# Nanobody variants against NrdH-redoxin

The target was a bacterial NrdH-redoxin.

Target sequence: MDLKLYVGPTCPYCMMVKQFIQKSGRTDVQFLDIVEDEENLKTLVEVGGRQQVPCLFVDGKPMYESRDIIRWLEANPQK

Starting nanobody, numbered sequentially along the chain: QVQLQESGGGLVQAGGSLRLSCAASGYTSSDVPYGWYRQAPGKEREFVAAIFPGGEILYADSVKGRFTISRDNAKNTVYLQMNSLKPEDTAVYYCAALVDRPYIEFYWGQGTQVTVSS

In silico complex, binder last:
């Protein structure tokens, strides 16, 4: 399963998701910063459809909203 | 435009307390998060605390239990109460506001220096 979380470097909603991931101990989520690398921003807009963070891509499919992302991660622990 | 002005920084001995204030002026909204960030010399700016619309609060693990963020909407002011200060808390502290939910843009204050001596 490919998990890519698109984030901004100082976004508080992104920090909410990052802290959840840290506390869960999972290691299978790749973080992609859209300010540090403009290619990440380009992909977020082209594939996700809007310039909004955080956005979790699950096998290439975008999921927005920090609380929906957290709910999904809770339901789908690292195997 | 939102303008943010921090105050309350200074020099304090380890174990001491400081209270930082962030006065917001211009267009302000309770619909956006406000946060505190800090940057020590030679390090990247790091998250400290945030208060979200509706009152939810988030802390960095390194400050949880020692720092308290709060907001007074009547005064358009966000506070950071810092207790049990340690030398590693030494940094420039910045207040930030996220002005639009889908954007990554923030308004930042100028920063206030906090120095914790051992």

Every structure and binding outcome here was computed, and nothing was measured.

## 1. L58T

As far as predicted binding went, L58T was detrimental. Leu58, in the nanobody's CDR2, had rested against Met15, Met16 and Gln19 on a target helix. The variant could not be placed reliably on the target, so its contacts were unknown. Threonine is shorter and more polar, and probably covered the methionines less well. The starting design remained the parent sequence.

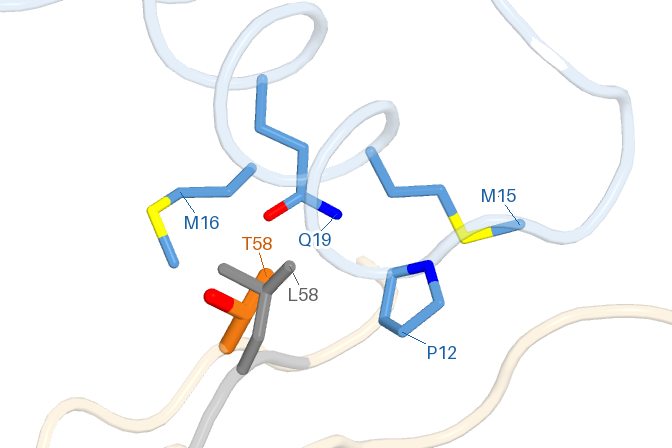
L58T near target Met15, Met16 and Gln19, with the old side chain gray, the new one orange and target residues blue. Here and below, any dashes link polar atoms that lie close in one sampled model; the discussion ignores those that don't recur across predictions.

## 2. Y59K, I104Q and F106Q

On a quick pass, Y59K, I104Q and F106Q together seemed to help predicted binding. In CDR3, Phe106 had lain against target Thr10, Cys11 and Pro12, whereas Gln106 leaned on Thr10 and hydrogen-bonded to its backbone. Ile104 had contacted target Ile34 and Val53, but Gln104 only grazed Val53. In CDR2, Lys59 kept the backbone hydrogen bond that Tyr59 had made to target Gln19.

Trading nonpolar contact for a hydrogen bond may have suited the exposed Thr10 loop, though this variant did not separate the replacements. All three were carried forward.

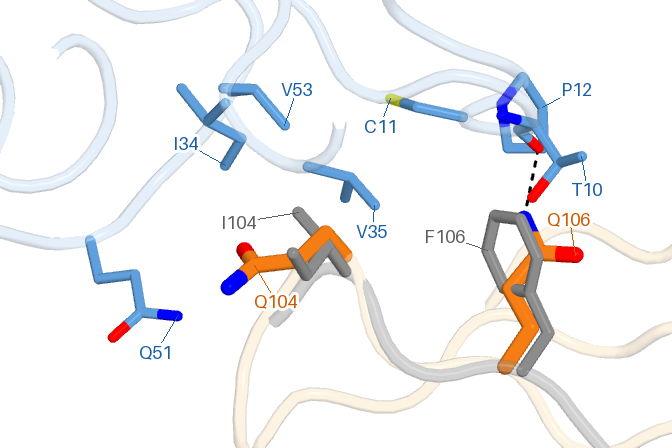
F106Q and I104Q near target Thr10, Cys11, Pro12, Ile34 and Val53.

## 3. Y34I and G54D

The affinity prediction for Y34I with G54D was an improvement over the parent sequence. Nanobody position 34, in CDR1, made no lasting target contact as either residue. In CDR2, Gly54 had made none either, but Asp54 formed a salt bridge with target Arg67. The charge pairing was a plausible contributor, although an indirect effect of Ile34 could not be excluded. Both were kept.

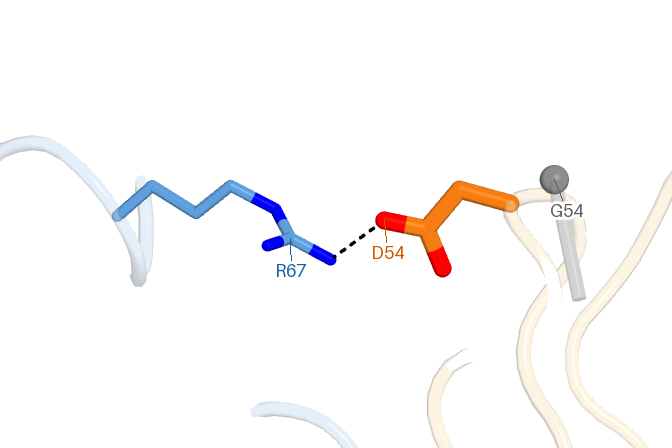
G54D beside target Arg67.

## 4. A50V and K59V

For binding the target, A50V with K59V was predicted to be detrimental. CDR2 position 50 only brushed target Pro12, before and after. Val59 lost the backbone hydrogen bond to target Gln19 and scarcely reached that residue. Since the bond came from the main chain, one or both of the β-branched valines may have shifted the strand. Neither was kept.

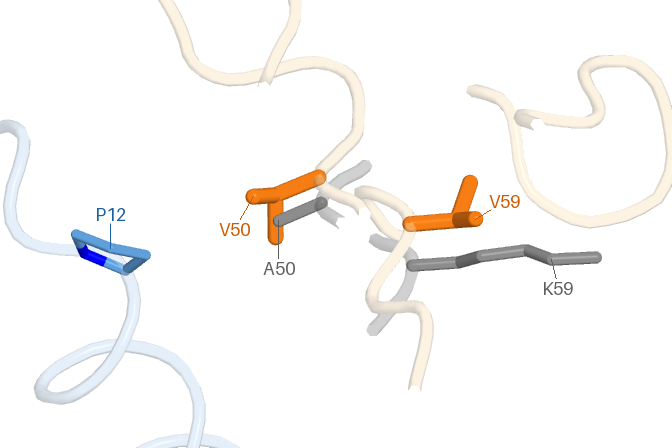
K59V and A50V, shown with target Pro12.

## 5. F52L, D54E and E56D

At a glance, the CDR2 replacements F52L, D54E and E56D seemed to hurt modelled binding. Phe52 had covered target Pro12, Tyr13 and Met16. Leu52 no longer reached Pro12, and nanobody Leu98 lost that contact too. Glu54 lay against target Arg67 without the salt bridge and hydrogen-bonded to target Tyr13, while Asp56 preserved Glu56's salt bridge to Arg67.

Nanobody Gln104 gained a hydrogen bond to the target's Val53 backbone, but the new polar contacts apparently did not offset the losses. The parent sequence stayed.

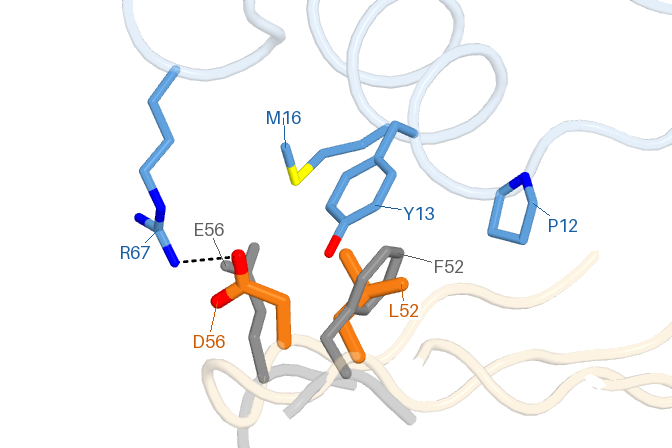
F52L and E56D with target Pro12, Tyr13, Met16 and Arg67.

## 6. Q106F

For Q106F, computed affinity declined from that of the parent sequence. Restoring phenylalanine recovered contact with target Cys11 and Pro12 but removed the glutamine's hydrogen bonds to Thr10, including the one to its backbone. This lone replacement suggested that a rigid ring suited the loop less than a slender, flexible side chain, despite touching more of it. Gln106 stayed.

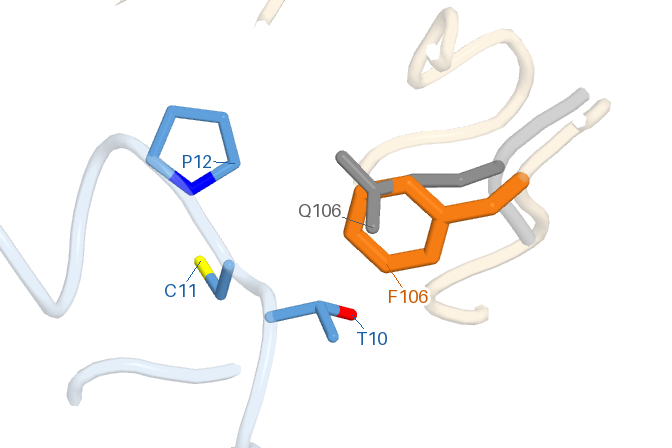
Q106F against target Thr10, Cys11 and Pro12.

## 7. D100R

Where target binding was concerned, D100R was predicted to be beneficial. Asp100, in CDR3, had no consistent target contact. Arg100 lay along target Tyr13 and Gln52, hydrogen-bonded to the Val53 backbone and formed a salt bridge with Glu65. It took over Tyr13 and Glu65 from nanobody Arg101, while nanobody Gln104 settled against target Gln52 and bonded to the Val53 backbone.

Arginine's long stem and charged tip probably suited this mix of aromatic ring, exposed backbone and acid. D100R joined the parent sequence.

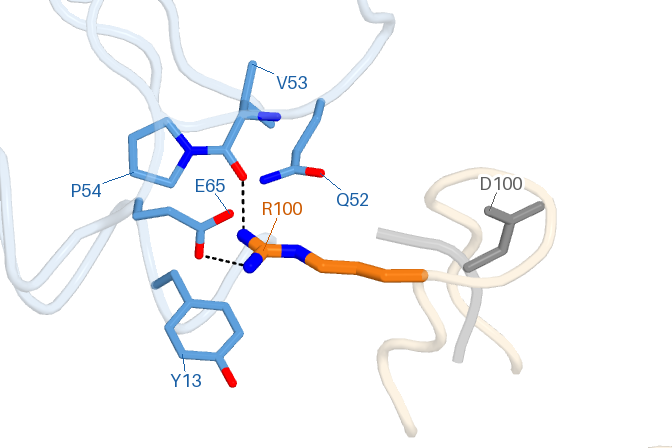
D100R with target Tyr13, Gln52, Val53 and Glu65, the old binder laid onto the new pose.

## 8. F52I, D54N and L58I

On first look, F52I, D54N and L58I seemed to hurt predicted binding severely. No dependable docking emerged. In the parent sequence, Phe52 and Leu58 had jointly covered the target helix from Pro12 to Gln19, while Asp54 by then only skimmed target Arg67. Isoleucine branches close to the backbone and may have fitted the helix poorly, but no single replacement could be blamed. All were dropped.

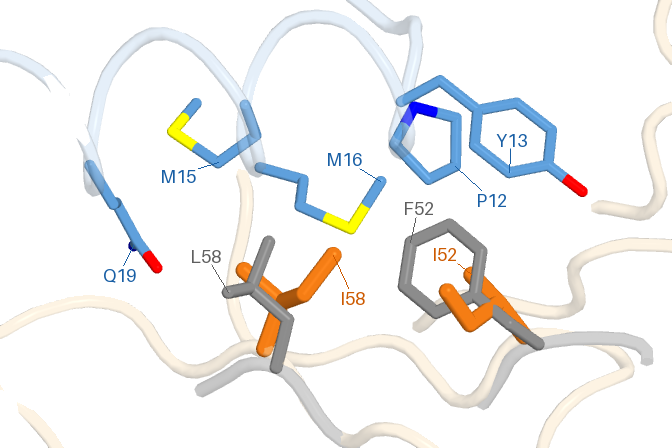
L58I and F52I near target Pro12, Tyr13, Met15, Met16 and Gln19.

## 9. F52Y and L98I

The affinity prediction for F52Y with L98I was a steep decline from the parent sequence. Phe52 and CDR3's Leu98 had both pressed on target Pro12 and Tyr13, and the variant's position on the target was uncertain. An added hydroxyl or a relocated branch may have been hard to accommodate in that snug patch. The pair was discarded.

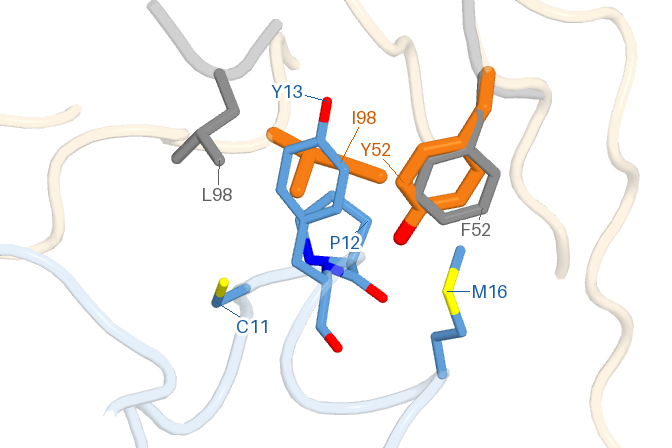
F52Y and L98I near target Pro12, Tyr13 and Met16, the variant laid onto the earlier design's pose.

## 10. P33Y and Q104S

As far as modelled binding went, P33Y with Q104S was strongly detrimental. Tyr33, in CDR1, contacted target Pro12 and Tyr13 as Pro33 had. The short Ser104 lost glutamine's hold on target Gln52 and the Val53 backbone.

Elsewhere, nanobody Leu58 and Lys59 let go of target Gln19, and Leu98 left Tyr13. Nanobody Phe47 and Ala50 picked up target Pro12, and Pro102 reached Gln51. The pattern suggested that the whole nanobody had shifted, perhaps to make room for the tyrosine. Neither replacement was retained.

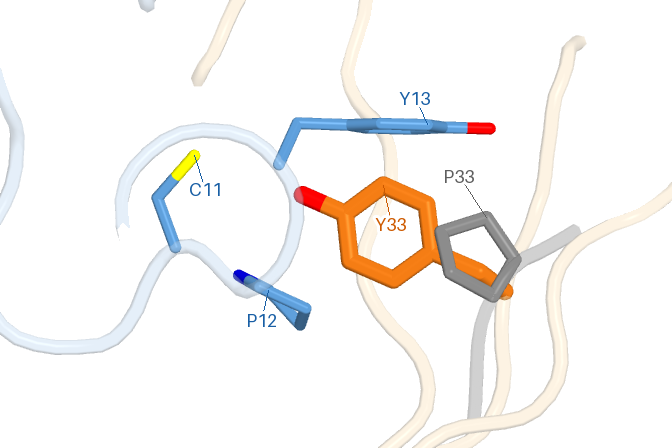
P33Y beside target Cys11, Pro12 and Tyr13.

## 11. F52L and L98V

On a quick reading, F52L with L98V seemed to hurt predicted binding badly. Leu52 lost target Tyr13 and only grazed Pro12 and Met16, while Val98 kept Pro12 but also lost Tyr13. Nanobody Ala50 met Pro12, but Leu58 came away from target Met15 and Gln19. Shrinking both side chains probably loosened the fit along the helix. The parent sequence was unchanged.

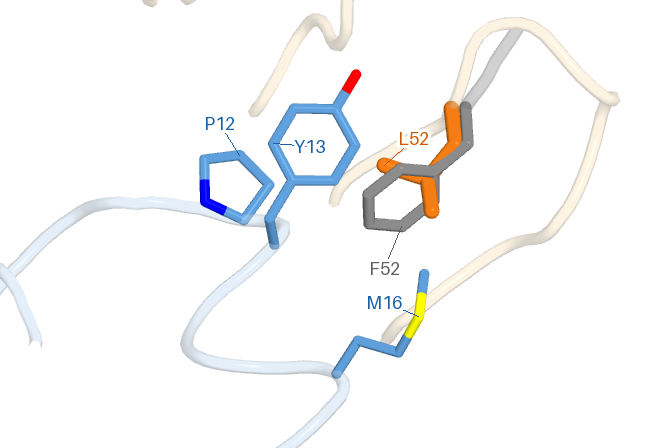
F52L with target Pro12, Tyr13 and Met16.

## 12. Y103V and Q106M

For Y103V with Q106M, computed affinity improved over that of the parent sequence. CDR3 position 103 had no stable target contact in either form. Met106 gave up the hydrogen bonds to target Thr10 but nestled against both Thr10 and Pro12.

Those bonds therefore appeared dispensable. Methionine may have combined glutamine's flexibility with a better nonpolar fit, though Val103 could have acted through the loop's shape. Both were carried forward.

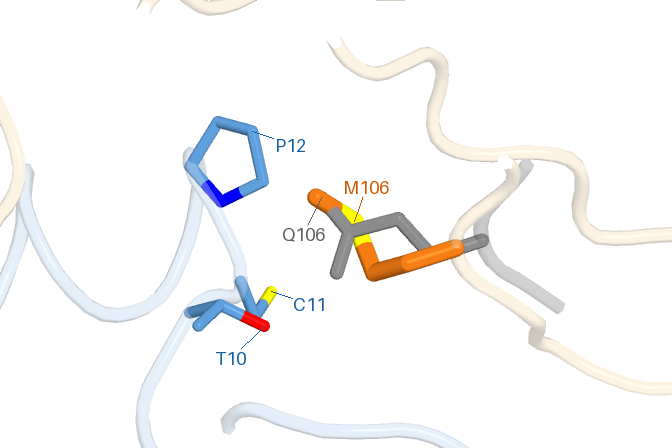
Q106M against target Thr10, Cys11 and Pro12.

## 13. F52L and L58I

In terms of target binding, F52L with L58I was predicted to be detrimental. Leu52 held target Tyr13 and Met16 but lost Pro12, which nanobody Ala50 now touched. Ile58 retained only target Met16, losing Met15 and Gln19. Both side chains were still hydrophobic, so size and shape evidently mattered too. Neither was adopted.

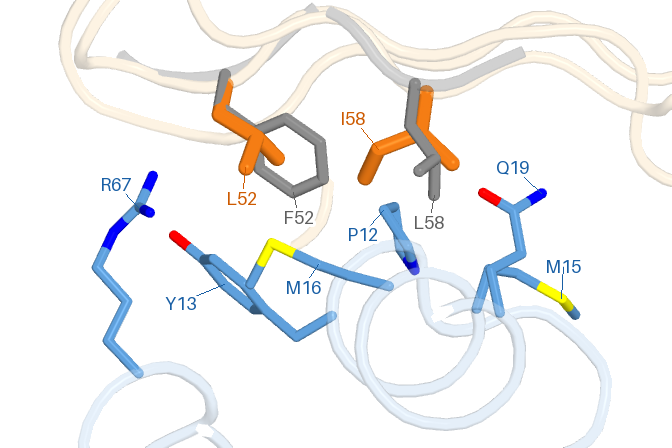
L58I and F52L near target Pro12, Tyr13, Met15, Met16 and Gln19.

## 14. P33F, L58F and Q104Y

At first pass, P33F, L58F and Q104Y seemed to hurt modelled binding greatly. The variant yielded no trustworthy arrangement with the target. Aromatic rings replaced the residues that had met target Pro12 and Tyr13, the helix methionines, and the Gln52–Val53 loop, respectively. Crowding was a plausible cause, but there were no reliable contacts to confirm it. All three were dropped.

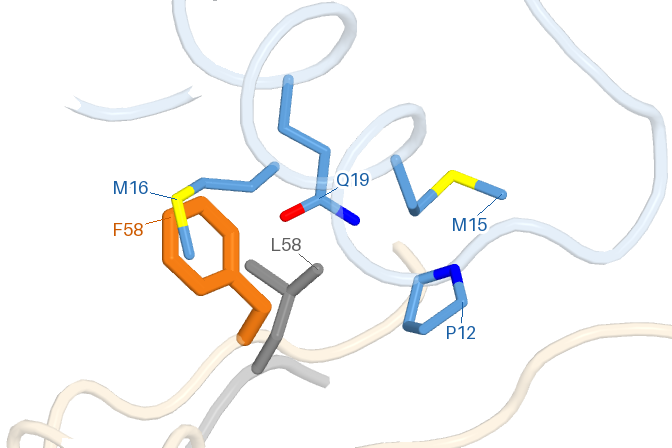
L58F near target Pro12, Met15, Met16 and Gln19.

## 15. K59Y

The affinity prediction for K59Y showed no real departure from the parent sequence. Tyr59 made the same backbone hydrogen bond to target Gln19 as Lys59. That fitted a contact needing main-chain alignment more than a particular charge or ring. Lys59 stayed.

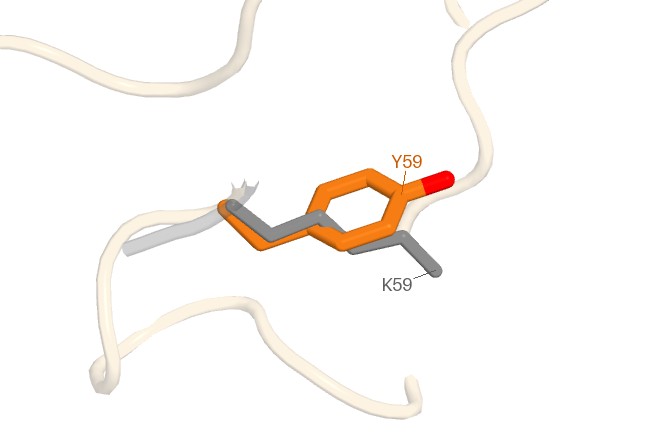
K59Y, with no target residue close enough to be drawn.

## 16. S29V and E105R

As far as predicted binding went, S29V with E105R was about neutral. Neither position 29 in CDR1 nor position 105 in CDR3 engaged the target consistently, before or after, which probably explained why even a charge reversal passed unnoticed. The parent sequence was retained.

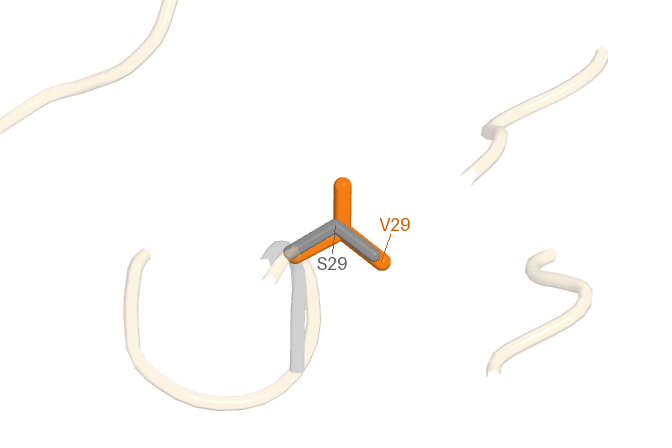
S29V, with no target residue near enough to be shown.

## The resulting design

Variant 12 was the best overall, carrying Y34I, G54D, Y59K, D100R, Y103V, I104Q and F106M. It was predicted to bind far better than the starting nanobody, with moderate confidence in the modelled interface.

Final sequence: QVQLQESGGGLVQAGGSLRLSCAASGYTSSDVPIGWYRQAPGKEREFVAAIFPDGEILKADSVKGRFTISRDNAKNTVYLQMNSLKPEDTAVYYCAALVRRPVQEMYWGQGTQVTVSS

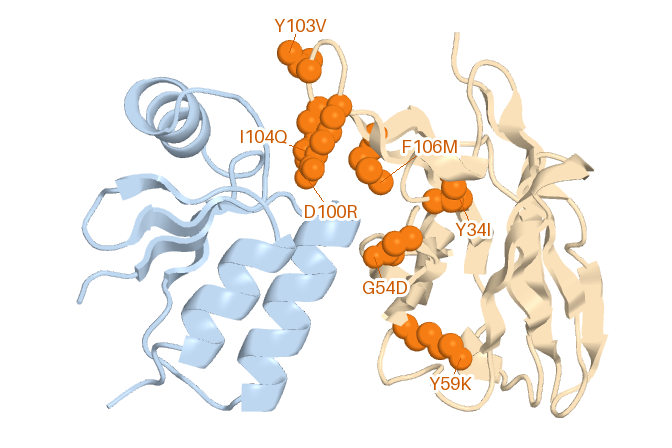
The whole final complex, with the target pale blue, the binder pale orange and side chains that differ from the start as orange spheres.

## What the target wanted from a binder

The predictions favored close nonpolar coverage of the target helix. Nanobody Pro33, Phe52 and Leu98 surrounded Pro12 and Tyr13, while Phe47, Phe52 and Leu58 covered the methionines. Position 59 supplied a backbone hydrogen bond to target Gln19, with either lysine or tyrosine.

At the target's loops, the predictions favored long, flexible side chains. Arginine at nanobody position 100, a gain on its own, reached target Tyr13, Gln52, Val53 and Glu65, supported by Gln104 at Gln52 and Val53. Methionine or glutamine at 106 sat against target Thr10, alongside framework Tyr37 and Trp108. Asp54's salt bridge to target Arg67 did not persist and seemed secondary.

The predictions argued against aromatic rings at nanobody positions 33 and 106, serine or tyrosine at 104, and valines at 50 and 59 together. Every variant that altered Phe52, Leu58 or Leu98 also fared worse, even with conservative replacements. Of these changes, only L58T and Q106F were tested alone, so the other cautions rested on combinations.